A phenylalanine on a β-strand of the target, a bacterial PIG-L family deacetylase, marked the site. The starting design, an 80-residue minibinder, laid its own first strand alongside, set a helix against a neighbouring target helix and reached further round with its C-terminal loop. All structures and binding outcomes described here came from computation, not measurement.

Target sequence: MKREIDPATVFFPSAQDLHQDHQTVHIEGLRAFKTVTVLGYELPWNNLSFDYRHFCVLTREHVQTKIAALRCYQSQQHRPYTQEDFIWSWARTRGGQIMVEYAEAFDVLRWVR

Starting design: MSSVVVFVELPYKDENGKEKSVIIPVSFSSGMSREKVRKAFRKFLKKNSKDPDDYYKEQKKELKDKGLLPELPLSLLKIN

Folding the sequences together gives this model.
């Protein structure tokens, strides 16, 4: 019959995100993706707490690429957290949690191998 | 009001039979109800019979045509 898409991994805002629209997407996303790996991403300006369960170690080049991409959309978001020094500090802080230079952290809602 | 973006990793085999994957951004407008979000996920999951690479190209074109911002790379894209 219909062939459905077969995702391997899905990322959306974490359960602790305080923004109502993010909570809605989190709840419905978790329901929609029942059999695959689901990770929650951090938005520090929306999180009072966060479960740092999966770390991706980043290179300096990864952080530079993220900053460049965010600058393309900075005028639409007009937030301090899209500034270059914030992004560097964020990646550095998450790296510090696992004794590397830079990282990005995720919550793990489900892990399927 | 900002959009909410969900990233979906879709595995596929390339023309040489090698395993690959693509990460597809799916954006949601501000203020969508739970039912509208649920329907949007269901529609996304019920796409038929397309090569994931072709599907990614269609999603990227659709987001571009709608003026959405699909090119914001997160460090997650290194998972590809």
């Amino acid at each position: 019959m219909k062939r459905e898409i077969d995702p391997a991994t899905v990322f959306f805002p974490s359960a602790q995100d305080l923004h109502q629209d993010h909570q809605t997407v989190h709840i419905e996303g978790l329901r929609a993706f029942k059999t695959v790996t689901v990770l929650g991403y951090e938005l520090p300006w929306n999180n009072l707490s966060f479960d740092y369960r999966h770390f991706c170690v980043l290179t300096r080049e990864h952080v530079q690429t993220k900053i460049a991409a965010l600058r393309c959309y900075q005028s639409q978001q007009h937030r301090p957290y899209t500034q270059e020094d914030f992004i560097w500090s964020w990646a550095r802080t998450r790296g510090g949690q696992i004794m590397v230079e830079y990282a990005e952290a995720f919550d793990v809602l489900r892990w399927v191998r | 009001m900002s959009s909410v973006v969900v990233f979906v990793e879709l595995p596929y085999k390339d023309e040489n039979g090698k395993e690959k994957s693509v990460i597809i951004p799916v954006s949601f407008s501000s203020g969508m109800s739970r039912e509208k979000v649920r329907k949007a996920f269901r529609k996304f999951l019920k796409k038929n019979s397309k090569d994931p690479d072709d599907y990614y190209k269609e999603q990227k074109k659709e987001l571009k045509d709608k003026g959405l911002l699909p090119e914001l790379p997160l460090s997650l894209l290194k998972i590809n």

## Trial 1

The binder's first helix received V to R at position 37, F to Y at position 41 and L to M at position 45, and its C-terminal loop L to N at position 72. The result was a large predicted loss. Binder V37 had rested on target T24, V25 and E28, F41 on target E28, G29, A32 and F33, L45 on target P7, A32 and F33, and L72 on target L70. The variant could not be placed reliably. Polar groups may have suited this largely hydrophobic surface badly, but no mutation could be singled out.

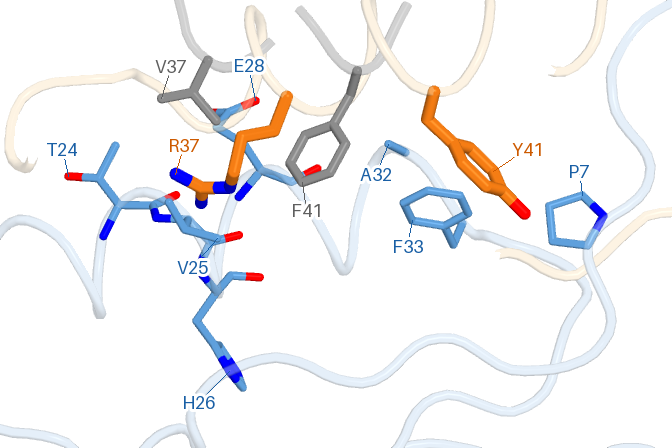
F to Y at position 41 and V to R at position 37, with the variant overlaid on the earlier pose near target V25, E28, A32 and F33 (old side chains gray, new orange, target blue). The close-ups each come from a single predicted structure, whose polar contacts are dashed; some don't hold up in repeat predictions, and the text doesn't count them.

## Trial 2

K to Q at position 78, in the C-terminal loop, left predicted binding about the same. The lysine had only grazed target C56 and H62, and the glutamine made no lasting contact. Although the pose moved, the charge seemed dispensable, and the starting design remained the running best.

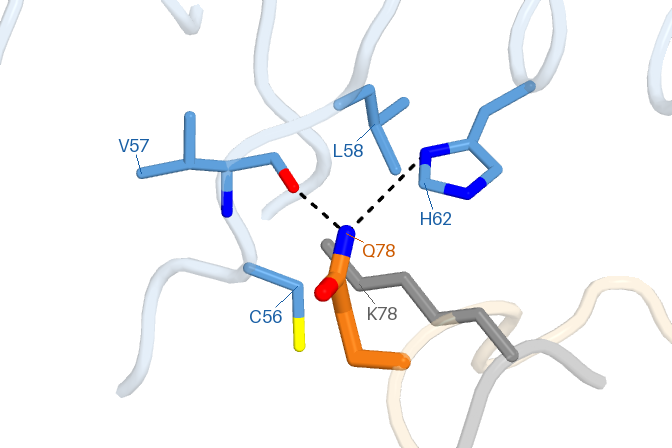
K to Q at position 78, near target C56, L58 and H62.

## Trial 3

V to T at position 4, in the first strand, came with P to H at position 70, E to Q at position 71 and L to I at position 74, in the C-terminal loop. Together they gave a predicted gain and became the running best. Binder T4 kept the valine's contacts with target P13, H22 and V25, though not D21.

The loop, previously almost unengaged at these positions, now met the target. Binder H70 lay against target W45 and Y81, and Q71 hydrogen-bonded to target Y41 and touched L43. Binder I74 nestled among target L58, H62 and K66, its backbone bonding to target E104. Better anchoring of the loop plausibly explained the gain, though no mutation was tested alone.

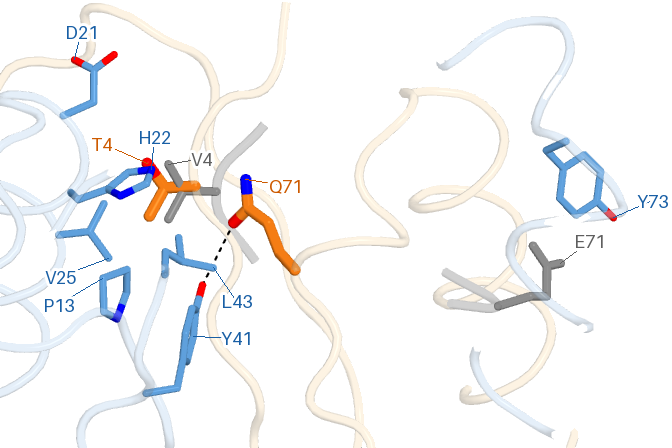
V to T at position 4 and E to Q at position 71, with target P13, H22, V25, Y41 and L43.

## Trial 4

M to G at position 1 made a better predicted binder and was carried forward. Neither residue at this terminus held on to the target. Backbone hydrogen bonds appeared elsewhere, from binder K47, S49 and L69 to target I5, R3 and K66 respectively, but how the mutation helped was unclear.

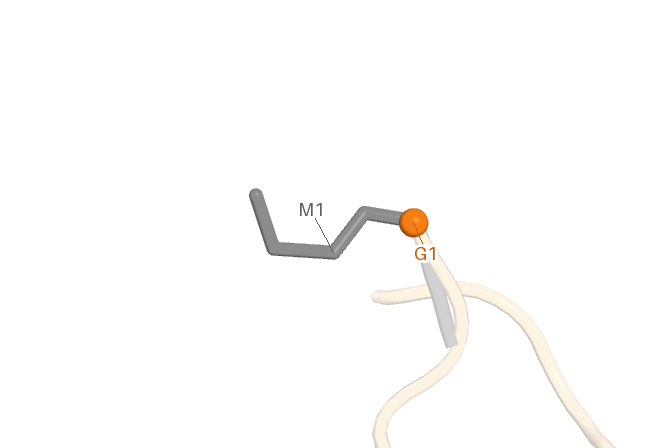
M to G at position 1, with no target residue close enough to draw.

## Trial 5

The mutations were S to G at position 3, P to K at position 11, S to I at position 75 and I to K at position 79. A predicted loss followed. Near the N-terminus, binder G3 lacked the serine's hydrogen bond to target D21, while K11 added a backbone bond to target D6. In the C-terminal loop, I75 gained packing on target L58 and F106 but lost the serine's side-chain bond to target E104. Binder K79 formed a salt bridge with target E61, giving up contact with target H62 and T65. The new contacts apparently did not repay those lost.

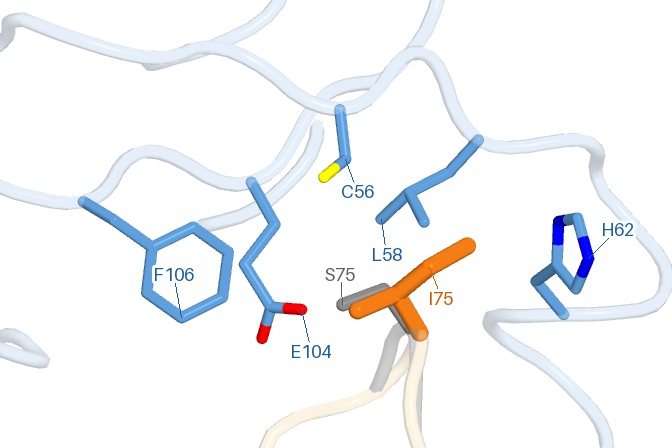
S to I at position 75, among target C56, L58, E104 and F106.

## Trial 6

With V to A at position 37 and F to Y at position 44, both in the first helix, the design was a poorer predicted binder. The alanine still touched target E28 but no longer reached V25, and the tyrosine only brushed target I5, on which the phenylalanine had rested. Either reduction in hydrophobic packing could have been responsible.

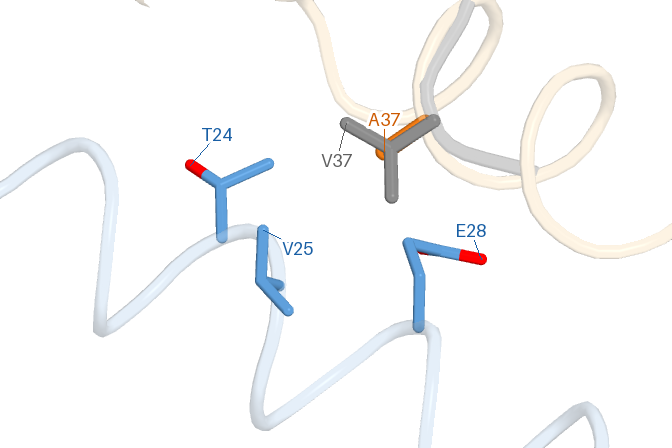
V to A at position 37, facing target T24, V25 and E28.

## Trial 7

In the C-terminal loop, I to H at position 74 and L to I at position 76 produced a predicted loss. The histidine kept the backbone bond to target E104 and reached target V63 and I87, but left H62. Position 76 stayed on target F11. A polar ring may have fitted these mostly aliphatic surroundings less well than isoleucine, although the mutations were not separated.

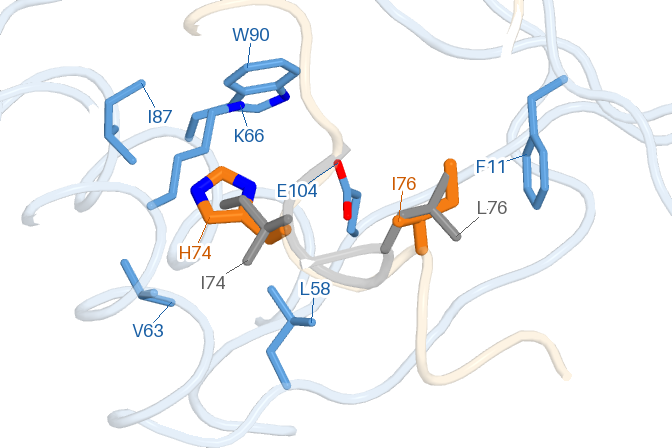
I to H at position 74 and L to I at position 76, with target F11, L58, V63, K66 and I87.

## Trial 8

L to I at position 72 brought no appreciable change in predicted binding and was not kept. Both residues met target K66 through a backbone hydrogen bond, which an exchange of similar side chains would be expected to preserve.

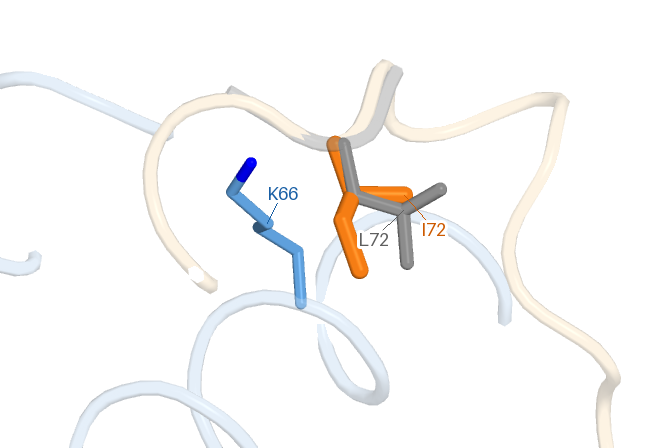
L to I at position 72, beside target K66.

## Trial 9

L to K at position 10, in the first strand, yielded a poorer predicted binder. The leucine had lain on target I5 and P7, whereas the lysine merely skimmed target E4, I5 and D6. It formed no salt bridge with either acid, so hydrophobic contact seemed to have been surrendered for little return.

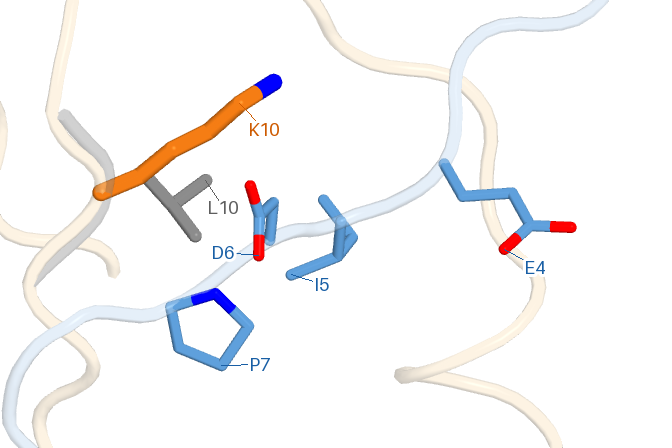
L to K at position 10, near target E4, I5, D6 and P7.

## Trial 10

K to Q at position 64, in the second helix, and L to R at position 69, in the following loop, led to a predicted loss. Binder K64 had leaned on target Y73. Binder L69 had covered target A69, L70 and Y73 and made a backbone bond to target K66. Neither replacement kept a stable contact. Arginine was probably ill suited to this nonpolar patch, but its effect was not isolated.

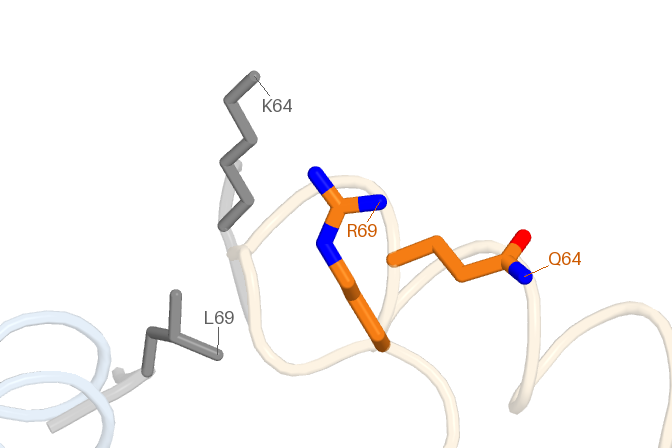
L to R at position 69 and K to Q at position 64, with the old binder overlaid on the new pose and no target residue close enough to draw.

## Trial 11

This trial combined L to K at position 10, R to S at position 34, F to N at position 44 and K to Q at position 78, for a predicted loss. Binder K10 touched target P7 but not I5. In the first helix, S34 lacked the arginine's salt bridge to target E28 and its packing on T24, while N44 let go of target I5. Position 78 lost only a glancing contact with target T65. Since the lysine at position 10 had been unfavourable alone, the cost of removing the salt bridge remained uncertain.

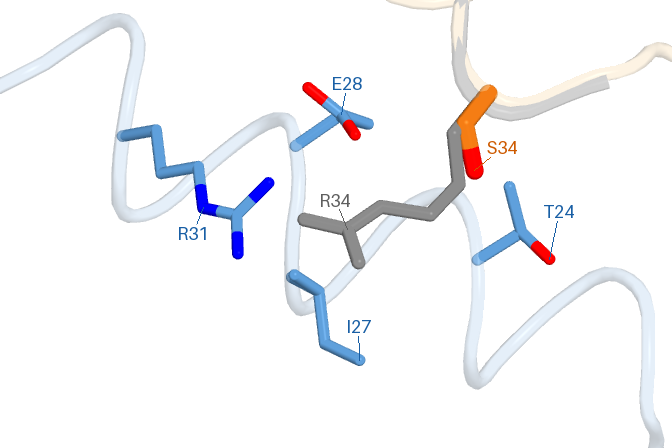
R to S at position 34, near target T24, E28 and R31.

## Trial 12

F to L at position 7 and L to Y at position 63 resulted in a poorer predicted binder. In the first strand, the leucine kept the backbone pairing and packing with target F11 but no longer reached target Y41. Position 63, in the second helix, had no persistent target contact in either form. The missing aromatic ring was the more direct explanation, though an effect of the tyrosine on the binder's fold was not excluded.

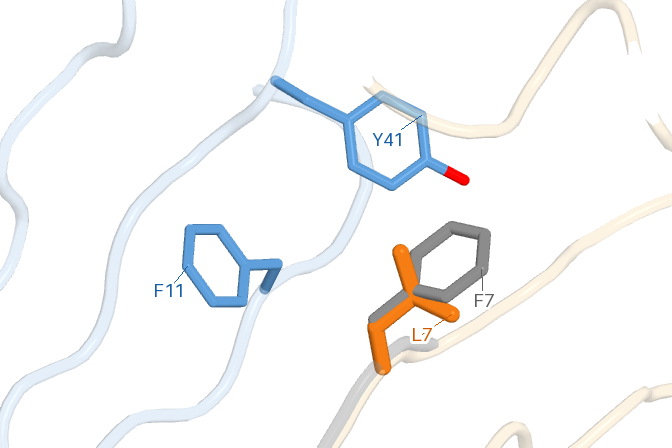
F to L at position 7, with target F11 and Y41.

## Trial 13

E to Q at position 9, L to I at position 10, R to P at position 38 and L to R at position 72 together caused a large predicted loss. Binder Q9 retained the strand pairing with target A8 and T9, and R72 the backbone bond to target K66. Binder I10, however, lost target P7, and P38 lost the salt bridge to target E28. Proline lacks an amide hydrogen and may also have distorted the first helix, making it a plausible but unproven cause.

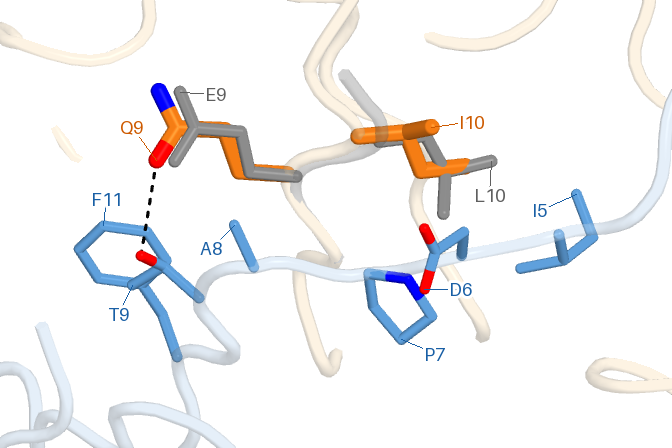
E to Q at position 9 and L to I at position 10, along target I5, P7, A8 and T9.

## Trial 14

F to Y at position 41, paired with K to I at position 66, made a much poorer predicted binder. The phenylalanine had sat against target V25, E28, G29, A32 and F33. In the altered pose, the tyrosine touched target I5 instead. Position 66, in the second helix, stayed clear of the target. The patch may have had no room or partner for a hydroxyl, consistent with trial 1, although this mutation was never made alone.

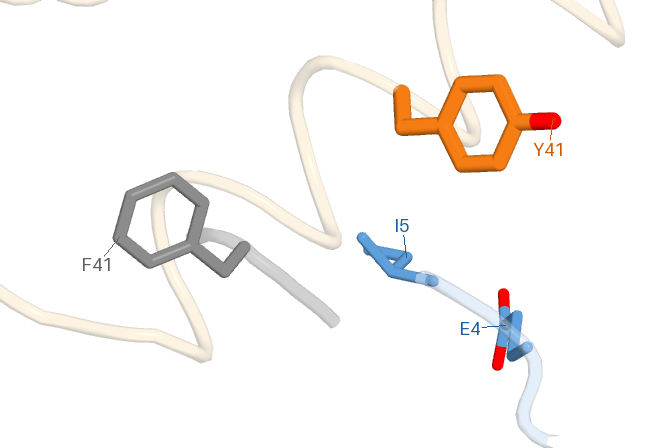
F to Y at position 41, with the old binder overlaid on the new pose near target E4 and I5.

## Trial 15

A large predicted loss came from V to N at position 37 alone. The valine's packing on target V25 and E28 disappeared, and the asparagine found no stable partner. Alongside the alanine and arginine variants, this suggested a need for a compact hydrophobic side chain long enough to reach target V25.

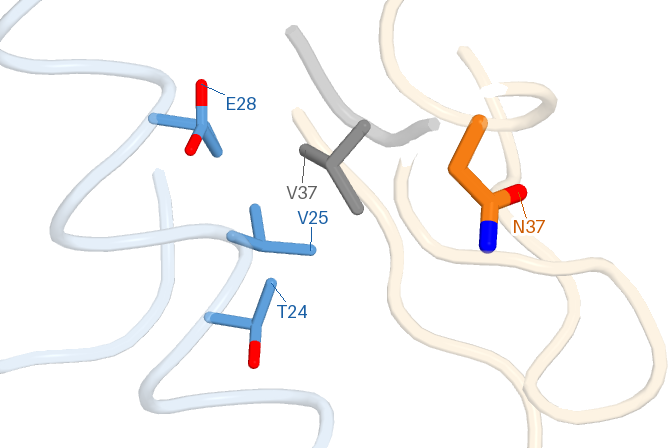
V to N at position 37, opposite target T24, V25 and E28.

## Trial 16

L to M at position 10 gave a predicted loss. The methionine stayed on target I5 but missed P7. Hydrophobicity alone therefore seemed insufficient: of the residues tried here, only leucine lay firmly on both.

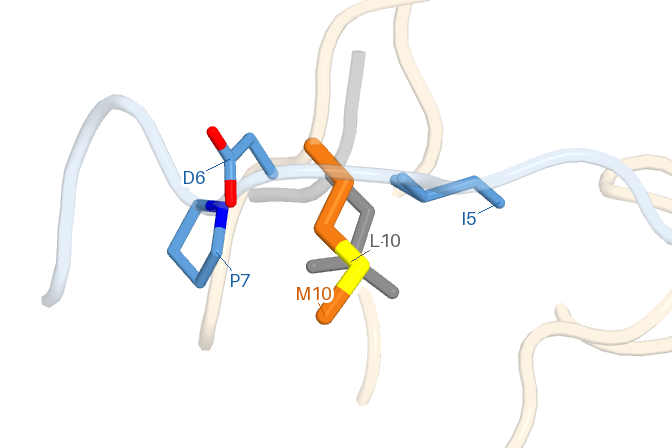
L to M at position 10, beside target I5, D6 and P7.

## Trial 17

S to H at position 3 and L to W at position 72, both in loops, gave a predicted gain and became the running best. The histidine gave up the serine's hydrogen bonds to target D21 and H22, remaining only lightly against H22. The tryptophan kept just the backbone bond to target K66. Elsewhere, binder E9 and P11 gained packing on target A8 and P7 respectively, and binder L45 replaced K47 as backbone partner of target I5. The mutated residues' own contacts did not explain the gain.

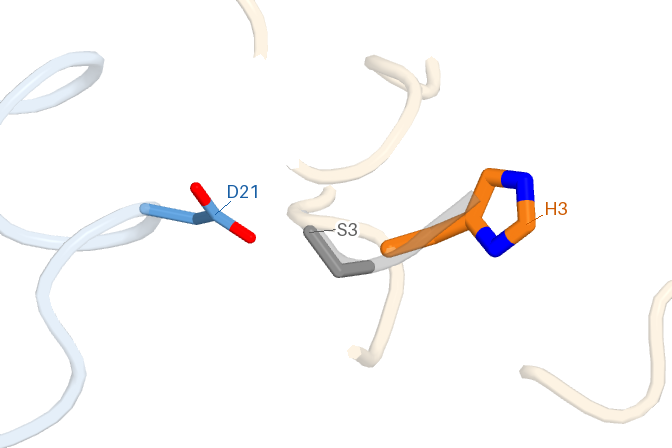
S to H at position 3, near target D21.

## The final design and the target's preferences

The best design overall carried the mutations of trials 3, 4 and 17. It was a far better predicted binder than the starting design, with a confidently modelled interface.

Final design: GSHTVVFVELPYKDENGKEKSVIIPVSFSSGMSREKVRKAFRKFLKKNSKDPDDYYKEQKKELKDKGLLHQWPISLLKIN

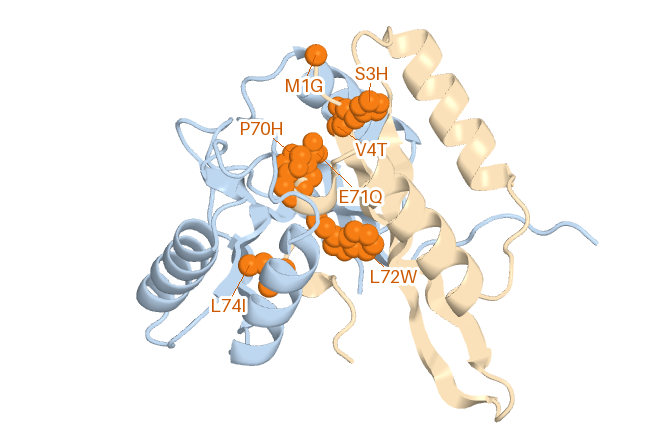
The whole final complex, with the target pale blue, the binder pale orange and side chains differing from the start as orange spheres.

The predictions favoured a binder strand paired with target A8, T9 and F11, carrying an aromatic ring at position 7 for target F11 and Y41, and leucine at position 10 for target I5 and P7. On the first helix they favoured valine at position 37 against target V25, and phenylalanine at position 41 over target G29, A32 and F33. Binder R34 and R38 supplied salt bridges to target E28, though neither was tested alone.

In the C-terminal loop, the favoured arrangement placed binder L69 on target A69 and Y73, H70 on target W45 and Y81, Q71 at target Y41, I74 on target L58 and S75 at target E104. This rested on combined mutations. Positions 72 and 78 tolerated conservative changes.

The predictions argued most clearly against asparagine at position 37 and lysine or methionine at position 10. Less directly, they disfavoured a hydroxyl at position 41, proline within the first helix, and polar or charged groups in place of the loop's hydrophobic anchors.